User: What surface does this minibinder cover on its target, a DUF3194 domain-containing protein from Methanobacteriaceae?

Target: MRKLSDQELDEISELAVKSAETFIYSRVSKKEILDLDIKVELDYDKGLDVDIDIDIKFDPLSKSDNTIAEEAANHAITQIDSYLAD

Starting binder: QKLGEKVEKIREGDKYILYYKISFIYLLEYMLKRMLRLYLEEGGSKEEVRELLEIYKKKLFPEEFYEEYYEEEYEDFNIEEAFRLYYKIKNLLN

Folding the sequences together gives this model.
Amino acid sequence: MRKLSDQELDEISELAVKSAETFIYSRVSKKEILDLDIKVELDYDKGLDVDIDIDIKFDPLSKSDNTIAEEAANHAITQIDSYLAD
Amino acid sequence: QKLGEKVEKIREGDKYILYYKISFIYLLEYMLKRMLRLYLEEGGSKEEVRELLEIYKKKLFPEEFYEEYYEEEYEDFNIEEAFRLYYKIKNLLN
């Protein structure tokens, strides 16, 4: 994959966001979440390098923690890998 | 009308960055009802409720407007009710 079009980059980044969201909502109720920030960085100089950073701000009365954010980022990377293998 | 969402895309050379931010505005009414119950029924302190109220004040009066979209999973959301609950709690804390 030498050069990706803007459309392909959009598709990959949107897949990352959707995959992370789906994972997060499967683990926590939206009622426990105040804010969700997802950063997807694609670097394609010599191949595709994906960096996903997720920050979840939980309701103060929630007992959830940010290990879910790391798991969601890893899940999204796995989904991107599967998408590109097709 | 229910969720704030912002998407920003940046492309520089071989780098593409997408920032996706979601603010859950429908939780505001739910959380305001929980604050009211905490203060009136569960012995929560005035200071505890005041701190929580400040967090949700920012969502009712945002410095920056997010795009809104309808969230079908939260059927009883009402922004007018959220404002009413906010001021009710604020008056009780005075």

Model: It covers an exposed strand edge, pairing with it backbone to backbone, along with the neighboring helix and nearby loops. The structures and binding outcomes here are computed predictions, not measurements. Each design is compared with the parent sequence, meaning the best so far.

User: Binder Arg11, on the first strand, salt-bridges target Asp6 and hydrogen-bonds to target Tyr44. Is R11V predicted to strengthen or weaken binding?

Model: Predicted to weaken it. Valine cannot make those polar links, but the modelled complex is too uncertain to establish a cause.

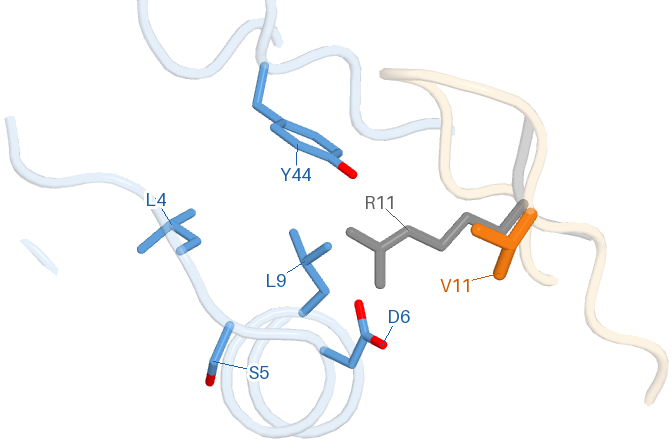
R11V near target Asp6 and Tyr44, with the old side chain gray, the new one orange and target residues blue. These views use one predicted model apiece and draw its polar contacts as dashes; some don't hold up in repeat predictions, and the text doesn't count them.

User: Binder Tyr20, on the pairing strand, touches target Val17, Glu21 and Ile38, while Met31 in the binder's first helix touches target Asp59. Does Y20K+M31R make a better binder?

Model: Yes, a far better one by prediction, and it becomes the parent sequence. Lys20 salt-bridges target Glu21. Arg31 salt-bridges target Asp59 and hydrogen-bonds to the target backbone at Lys31 and Ile33. Matching these acids with positive charges probably helps, though neither mutation is tested alone.

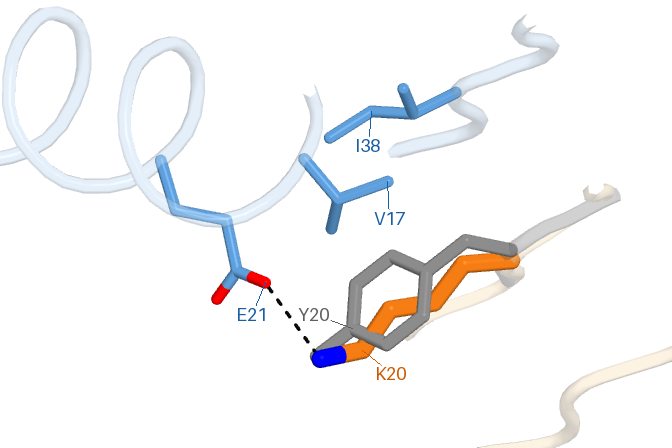
Y20K beside target Val17, Glu21 and Ile38.

User: Lys57, in the binder's second helix, has no lasting target contact. What would you anticipate from K57E?

Model: Essentially no change in predicted binding. Glu57 also stays clear of the target, which may explain why reversing the charge is tolerated.

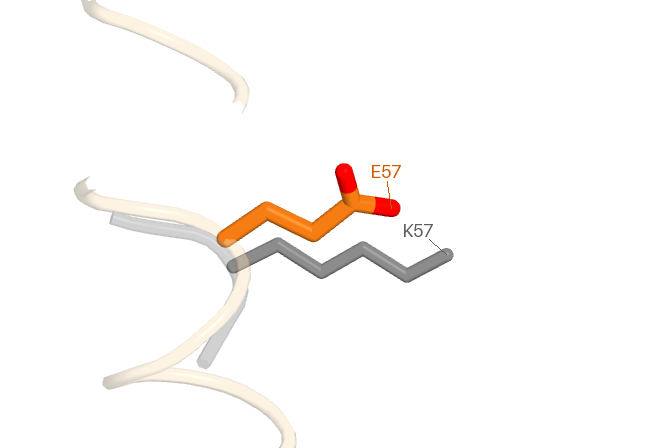
K57E, with no target residue close enough to draw.

User: On that helix, Ile55 rests on target Pro60, and Tyr56 contacts target Leu34 and hydrogen-bonds to target Asp59. What is predicted for I55V+Y56K?

Model: Decline, and a large one. Neither replacement holds a target contact, suggesting that this helix supplies important packing.

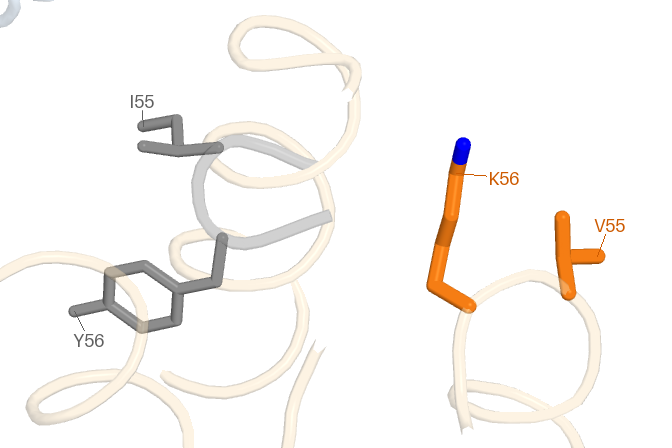
I55V+Y56K, with the old binder overlaid on the new pose and no target residue near enough to draw.

User: Binder Lys9 salt-bridges target Asp10 and Glu14, and binder Leu18 lies against target Ser13, Glu14 and Val17. Is K9R+L18G worth it?

Model: Not for binding; no change is expected. Arg9 keeps both bridges. Gly18 loses the packing but retains backbone pairing with target Val40, so the leucine side chain seems dispensable.

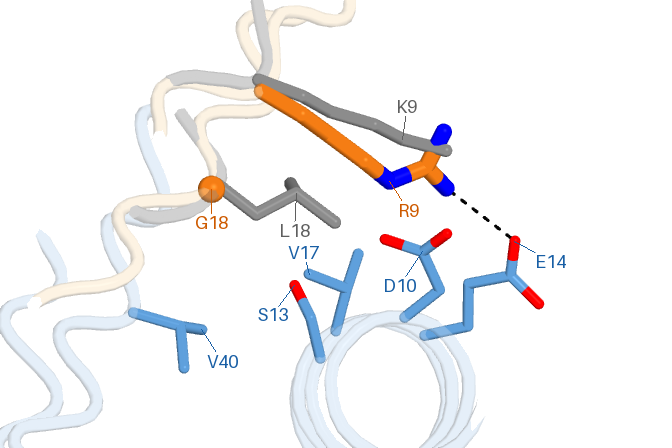
K9R+L18G near target Asp10, Ser13, Glu14, Val17 and Val40.

User: Leu18 has that same packing, while binder Leu38, in the first helix, only grazes target Leu61. Should L18F+L38D strengthen or weaken binding?

Model: It is predicted to weaken it. Phe18 keeps the leucine's contacts, whereas Asp38 has no stable partner. A charge near hydrophobic target Leu61 may be unfavorable, though the pair leaves that unproven.

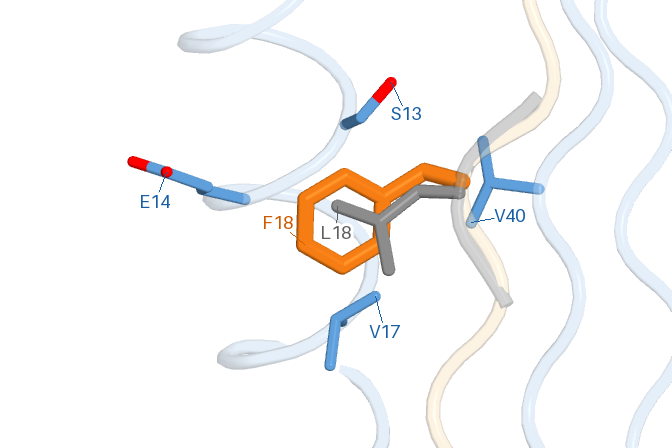
L18F against target Ser13, Glu14, Val17 and Val40.

User: Does L38Y, at that same glancing contact, make a better binder?

Model: Yes, in the prediction, and it joins the parent sequence. Tyr38 settles against target Leu61, probably because the ring reaches farther. Nearby, binder Arg34 gains a salt bridge to target Glu32 and a hydrogen bond to target Ser62.

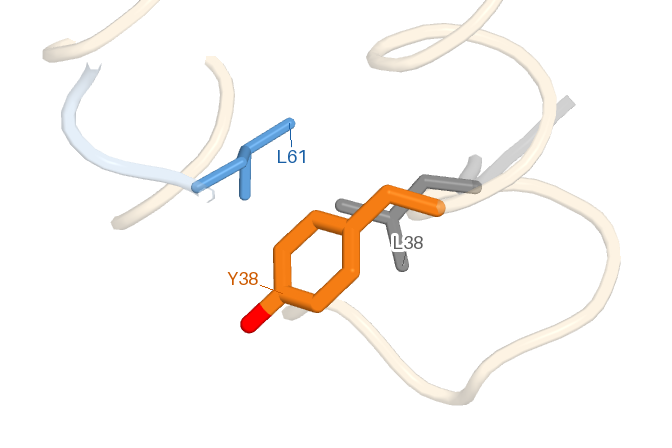
L38Y beside target Leu61.

User: Binder Arg31 holds target Asp59 and the backbone of target Lys30, Lys31 and Ile33. Binder Arg34 engages target Glu32, Asp59, Leu61 and Ser62. What would you anticipate from R31K+R34V?

Model: A predicted decline. The new lysine keeps the salt bridge but bonds to the backbone only at target Lys31, and Val34 merely brushes target Leu61. Arginine's ability to bond to several partners probably suits this patch.

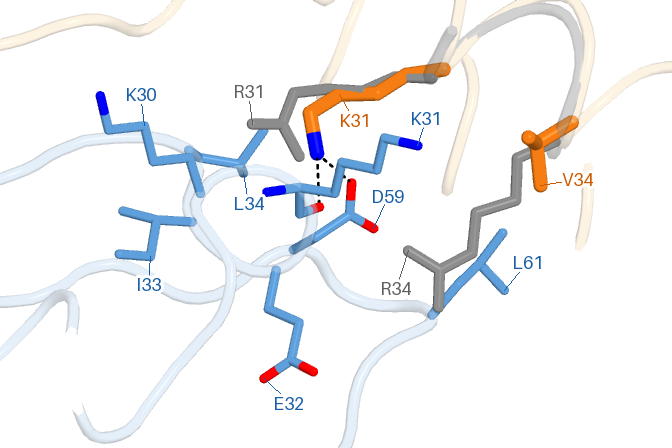
R31K+R34V near target Lys31, Glu32, Asp59 and Leu61.

User: With Arg34 holding that network and Tyr38 on target Leu61, what word describes the prediction for R34V+Y38F?

Model: Decline, a steep one. Val34 loses the polar network, and Phe38 has no persistent contact. Together they probably loosen the first helix's hold on the target loop.

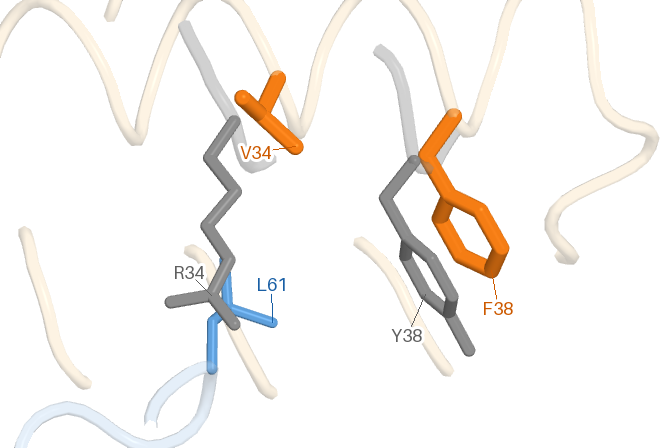
R34V+Y38F near target Leu61, with the old binder overlaid on the new pose.

User: Binder Arg11 still contacts target Asp6 and Tyr44, and sits near the like charge of target Lys3. Is R11I worth it?

Model: Not for binding, which is predicted to hold steady. Ile11 only skims target Tyr44, so the salt bridge appears unnecessary in this parent sequence. The contacts don't explain why valine fares worse in the starting binder.

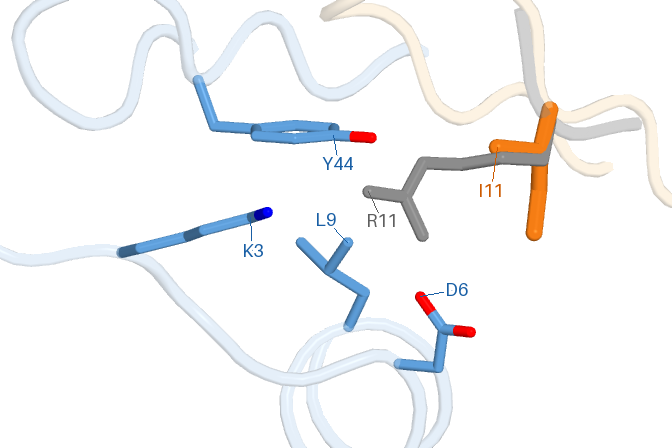
R11I near target Lys3, Asp6, Leu9 and Tyr44.

User: In the binder's loop, Phe24 nestles among target Tyr25, Lys30, Ile33, Asp35 and Leu36, and Leu27 touches target Lys30. Should F24R+L27F strengthen or weaken binding?

Model: Weaker binding is predicted. Phe27 lies against target Lys30 and Lys31. Arg24 hydrogen-bonds to target Tyr25, but loses the ring's packing and brings positive charge near target Lys30, both plausible costs.

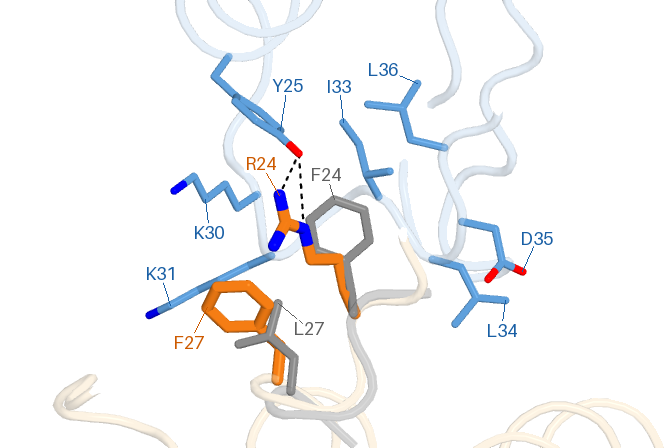
F24R+L27F among target Tyr25, Lys30, Lys31, Ile33 and Leu36.

User: Binder Tyr16 touches target Leu9, Asp10, Ser13 and Leu42, and binder Tyr19 touches target Lys39. Does Y16Q+Y19N make a better binder?

Model: No, it is predicted to be no different. Gln16 hydrogen-bonds to the target helix and stays paired with target Leu42, while Asn19 makes little contact. Polar bonds may offset the lost packing.

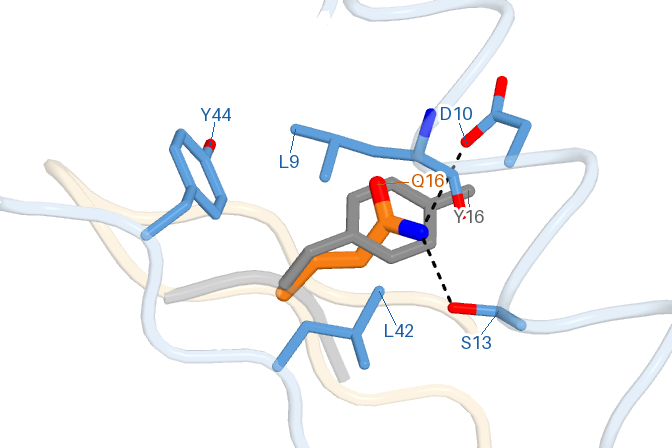
Y16Q near target Leu9, Asp10, Ser13 and Leu42.

User: Asp14, between the binder's strands, pairs with the backbone of target Tyr44 and sits by negatively charged target Asp45. What would you anticipate from D14Y?

Model: Essentially no change in computed binding. Tyr14 rests against both residues and keeps the backbone bond, suggesting that the charge repulsion costs little.

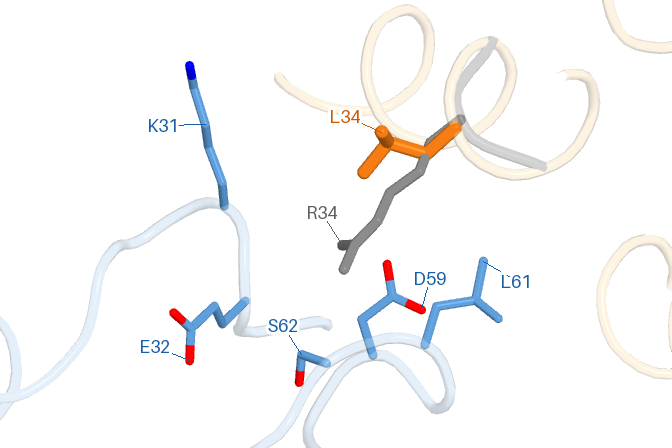
R34L near target Glu32, Asp59, Leu61 and Ser62.

User: Binder Arg34 has its network around target Glu32 and Asp59, and binder Tyr56 contacts target Leu34 and Asp59. What is predicted for R34L+Y56H?

Model: Decline. Leu34 of the binder scarcely reaches target Leu61, and His56 only grazes target Leu34. Both lose their bonds to target Asp59, a likely contributor.

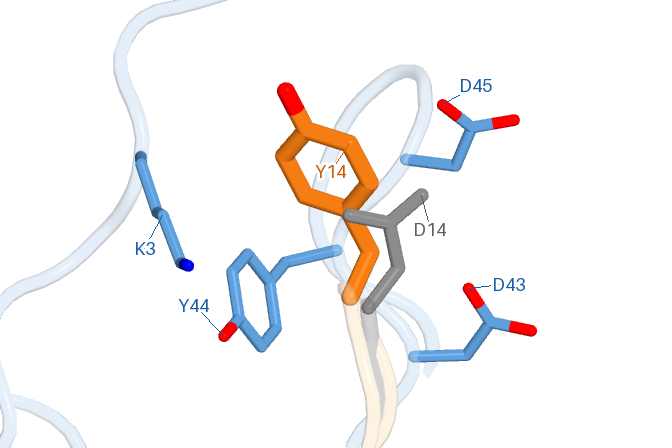
D14Y beside target Tyr44 and Asp45.

User: Binder Lys20 salt-bridges target Glu21, as binder Arg34 does target Glu32 and Asp59. Is K20H+R34H worth it?

Model: Probably not; binding is predicted to fall. His20 touches target Val17 and His34 touches target Leu61, but those salt bridges vanish. Mostly uncharged histidine seems a poor substitute at one or both sites.

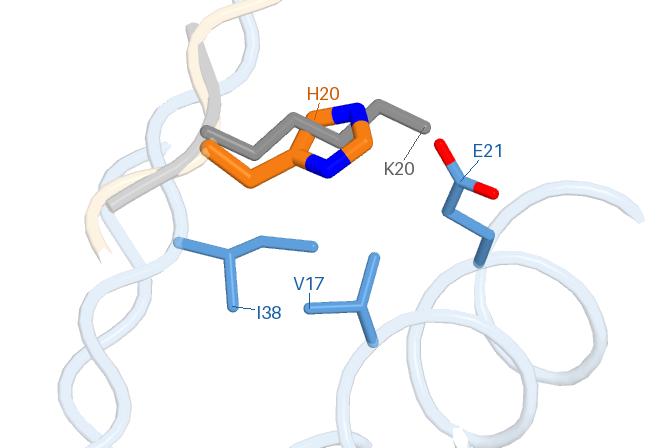
K20H beside target Val17, Glu21 and Ile38.

User: Ser23, in the binder's loop, lightly touches target Leu34 and Asp35, and Met35, in its first helix, brushes target Leu61. Does S23D+M35L make a better binder?

Model: Yes, by prediction, and both enter the parent sequence. The new side chains remain marginal contacts, although binder Lys59 gains a hydrogen bond to the backbone of target Leu34. The direct contacts don't explain the gain.

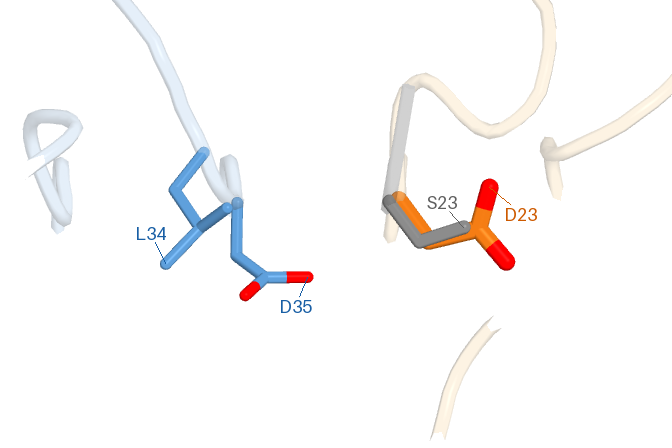
S23D near target Leu34 and Asp35.

User: Binder Leu18 lies on target Ser13, Glu14 and Val17, and binder Lys20 bridges to target Glu21. What would you anticipate from L18V+K20V?

Model: Essentially unchanged predicted binding. The valines touch target Ser13 and Val17, respectively, and preserve the strand pairing. The bridge to target Glu21 thus seems optional, or valine's preference for strands compensates.

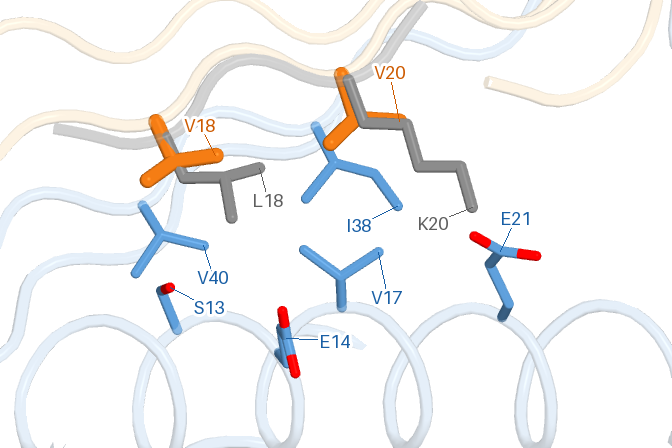
L18V+K20V near target Ser13, Val17, Glu21, Ile38 and Val40.

User: Binder Asp23 skims target Leu34 and Asp35, while binder Phe24 sits among target Tyr25, Ile33 and Leu36. What word sums up the prediction for D23L+F24Q?

Model: Decline, by a wide margin. Leu23 finds no lasting contact, and Gln24 only hydrogen-bonds to target Tyr25. As with arginine there, a polar bond probably cannot replace aromatic packing, though both designs carry a second mutation.

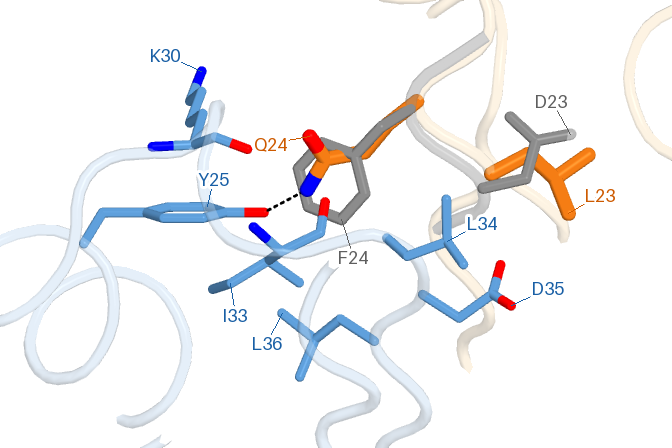
D23L+F24Q among target Tyr25, Lys30, Ile33, Asp35 and Leu36.

User: Leu18 still rests on target Ser13, Glu14 and Val17. Is L18W worth it?

Model: Not for binding; no change is expected. Trp18 covers target Asp10, Ser13 and Glu14 and stays paired with target Val40. With glycine and valine also tolerated, the backbone seems to matter most here.

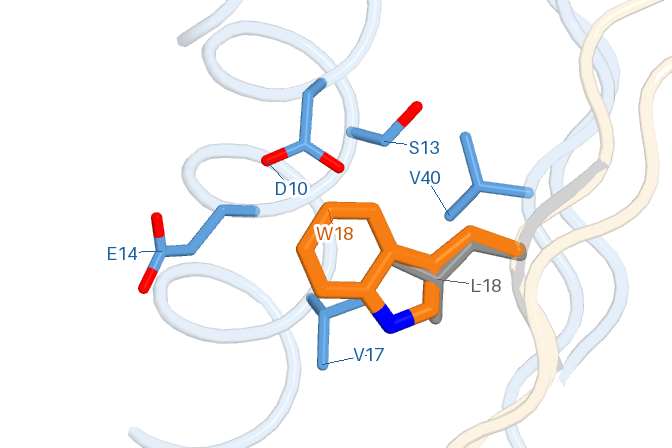
L18W near target Asp10, Ser13, Glu14, Val17 and Val40.

User: Which design ranks highest, and what does this target want?

Model: The design carrying Y20K+S23D+M31R+M35L+L38Y, which has a confidently modelled interface and is predicted to bind far better than the start.

Final binder: QKLGEKVEKIREGDKYILYKKIDFIYLLEYRLKRLLRYYLEEGGSKEEVRELLEIYKKKLFPEEFYEEYYEEEYEDFNIEEAFRLYYKIKNLLN

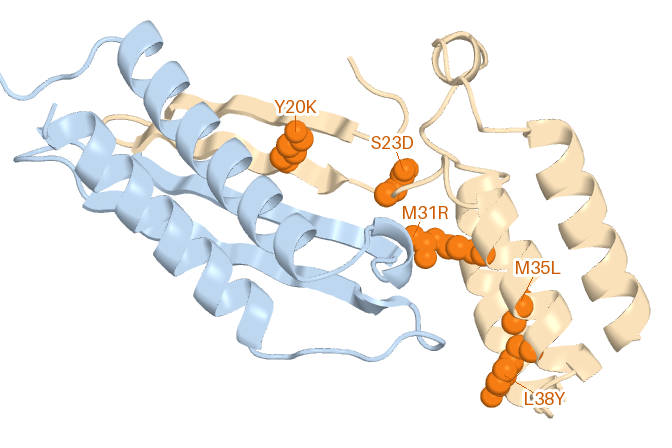
The final complex, with the target pale blue, the binder pale orange and side chains that differ from the start as orange spheres.

The predictions favor a binder strand whose positions 16, 18, 20 and 22 pair with the target's edge, with considerable side-chain freedom at 16, 18 and 20. They are more selective around target Leu34, Asp59 and Leu61. There they favor arginines at binder positions 31 and 34 for salt bridges and hydrogen bonds, and tyrosines at 38 and 56 for packing, together with Phe24 against target Tyr25 and Ile33.

They disfavor polar replacements at binder position 24, shorter uncharged residues at 34, aspartate at 38, and lysine or histidine at 56. Most of these preferences are inferred from paired mutations; only Tyr38 shows a predicted gain on its own.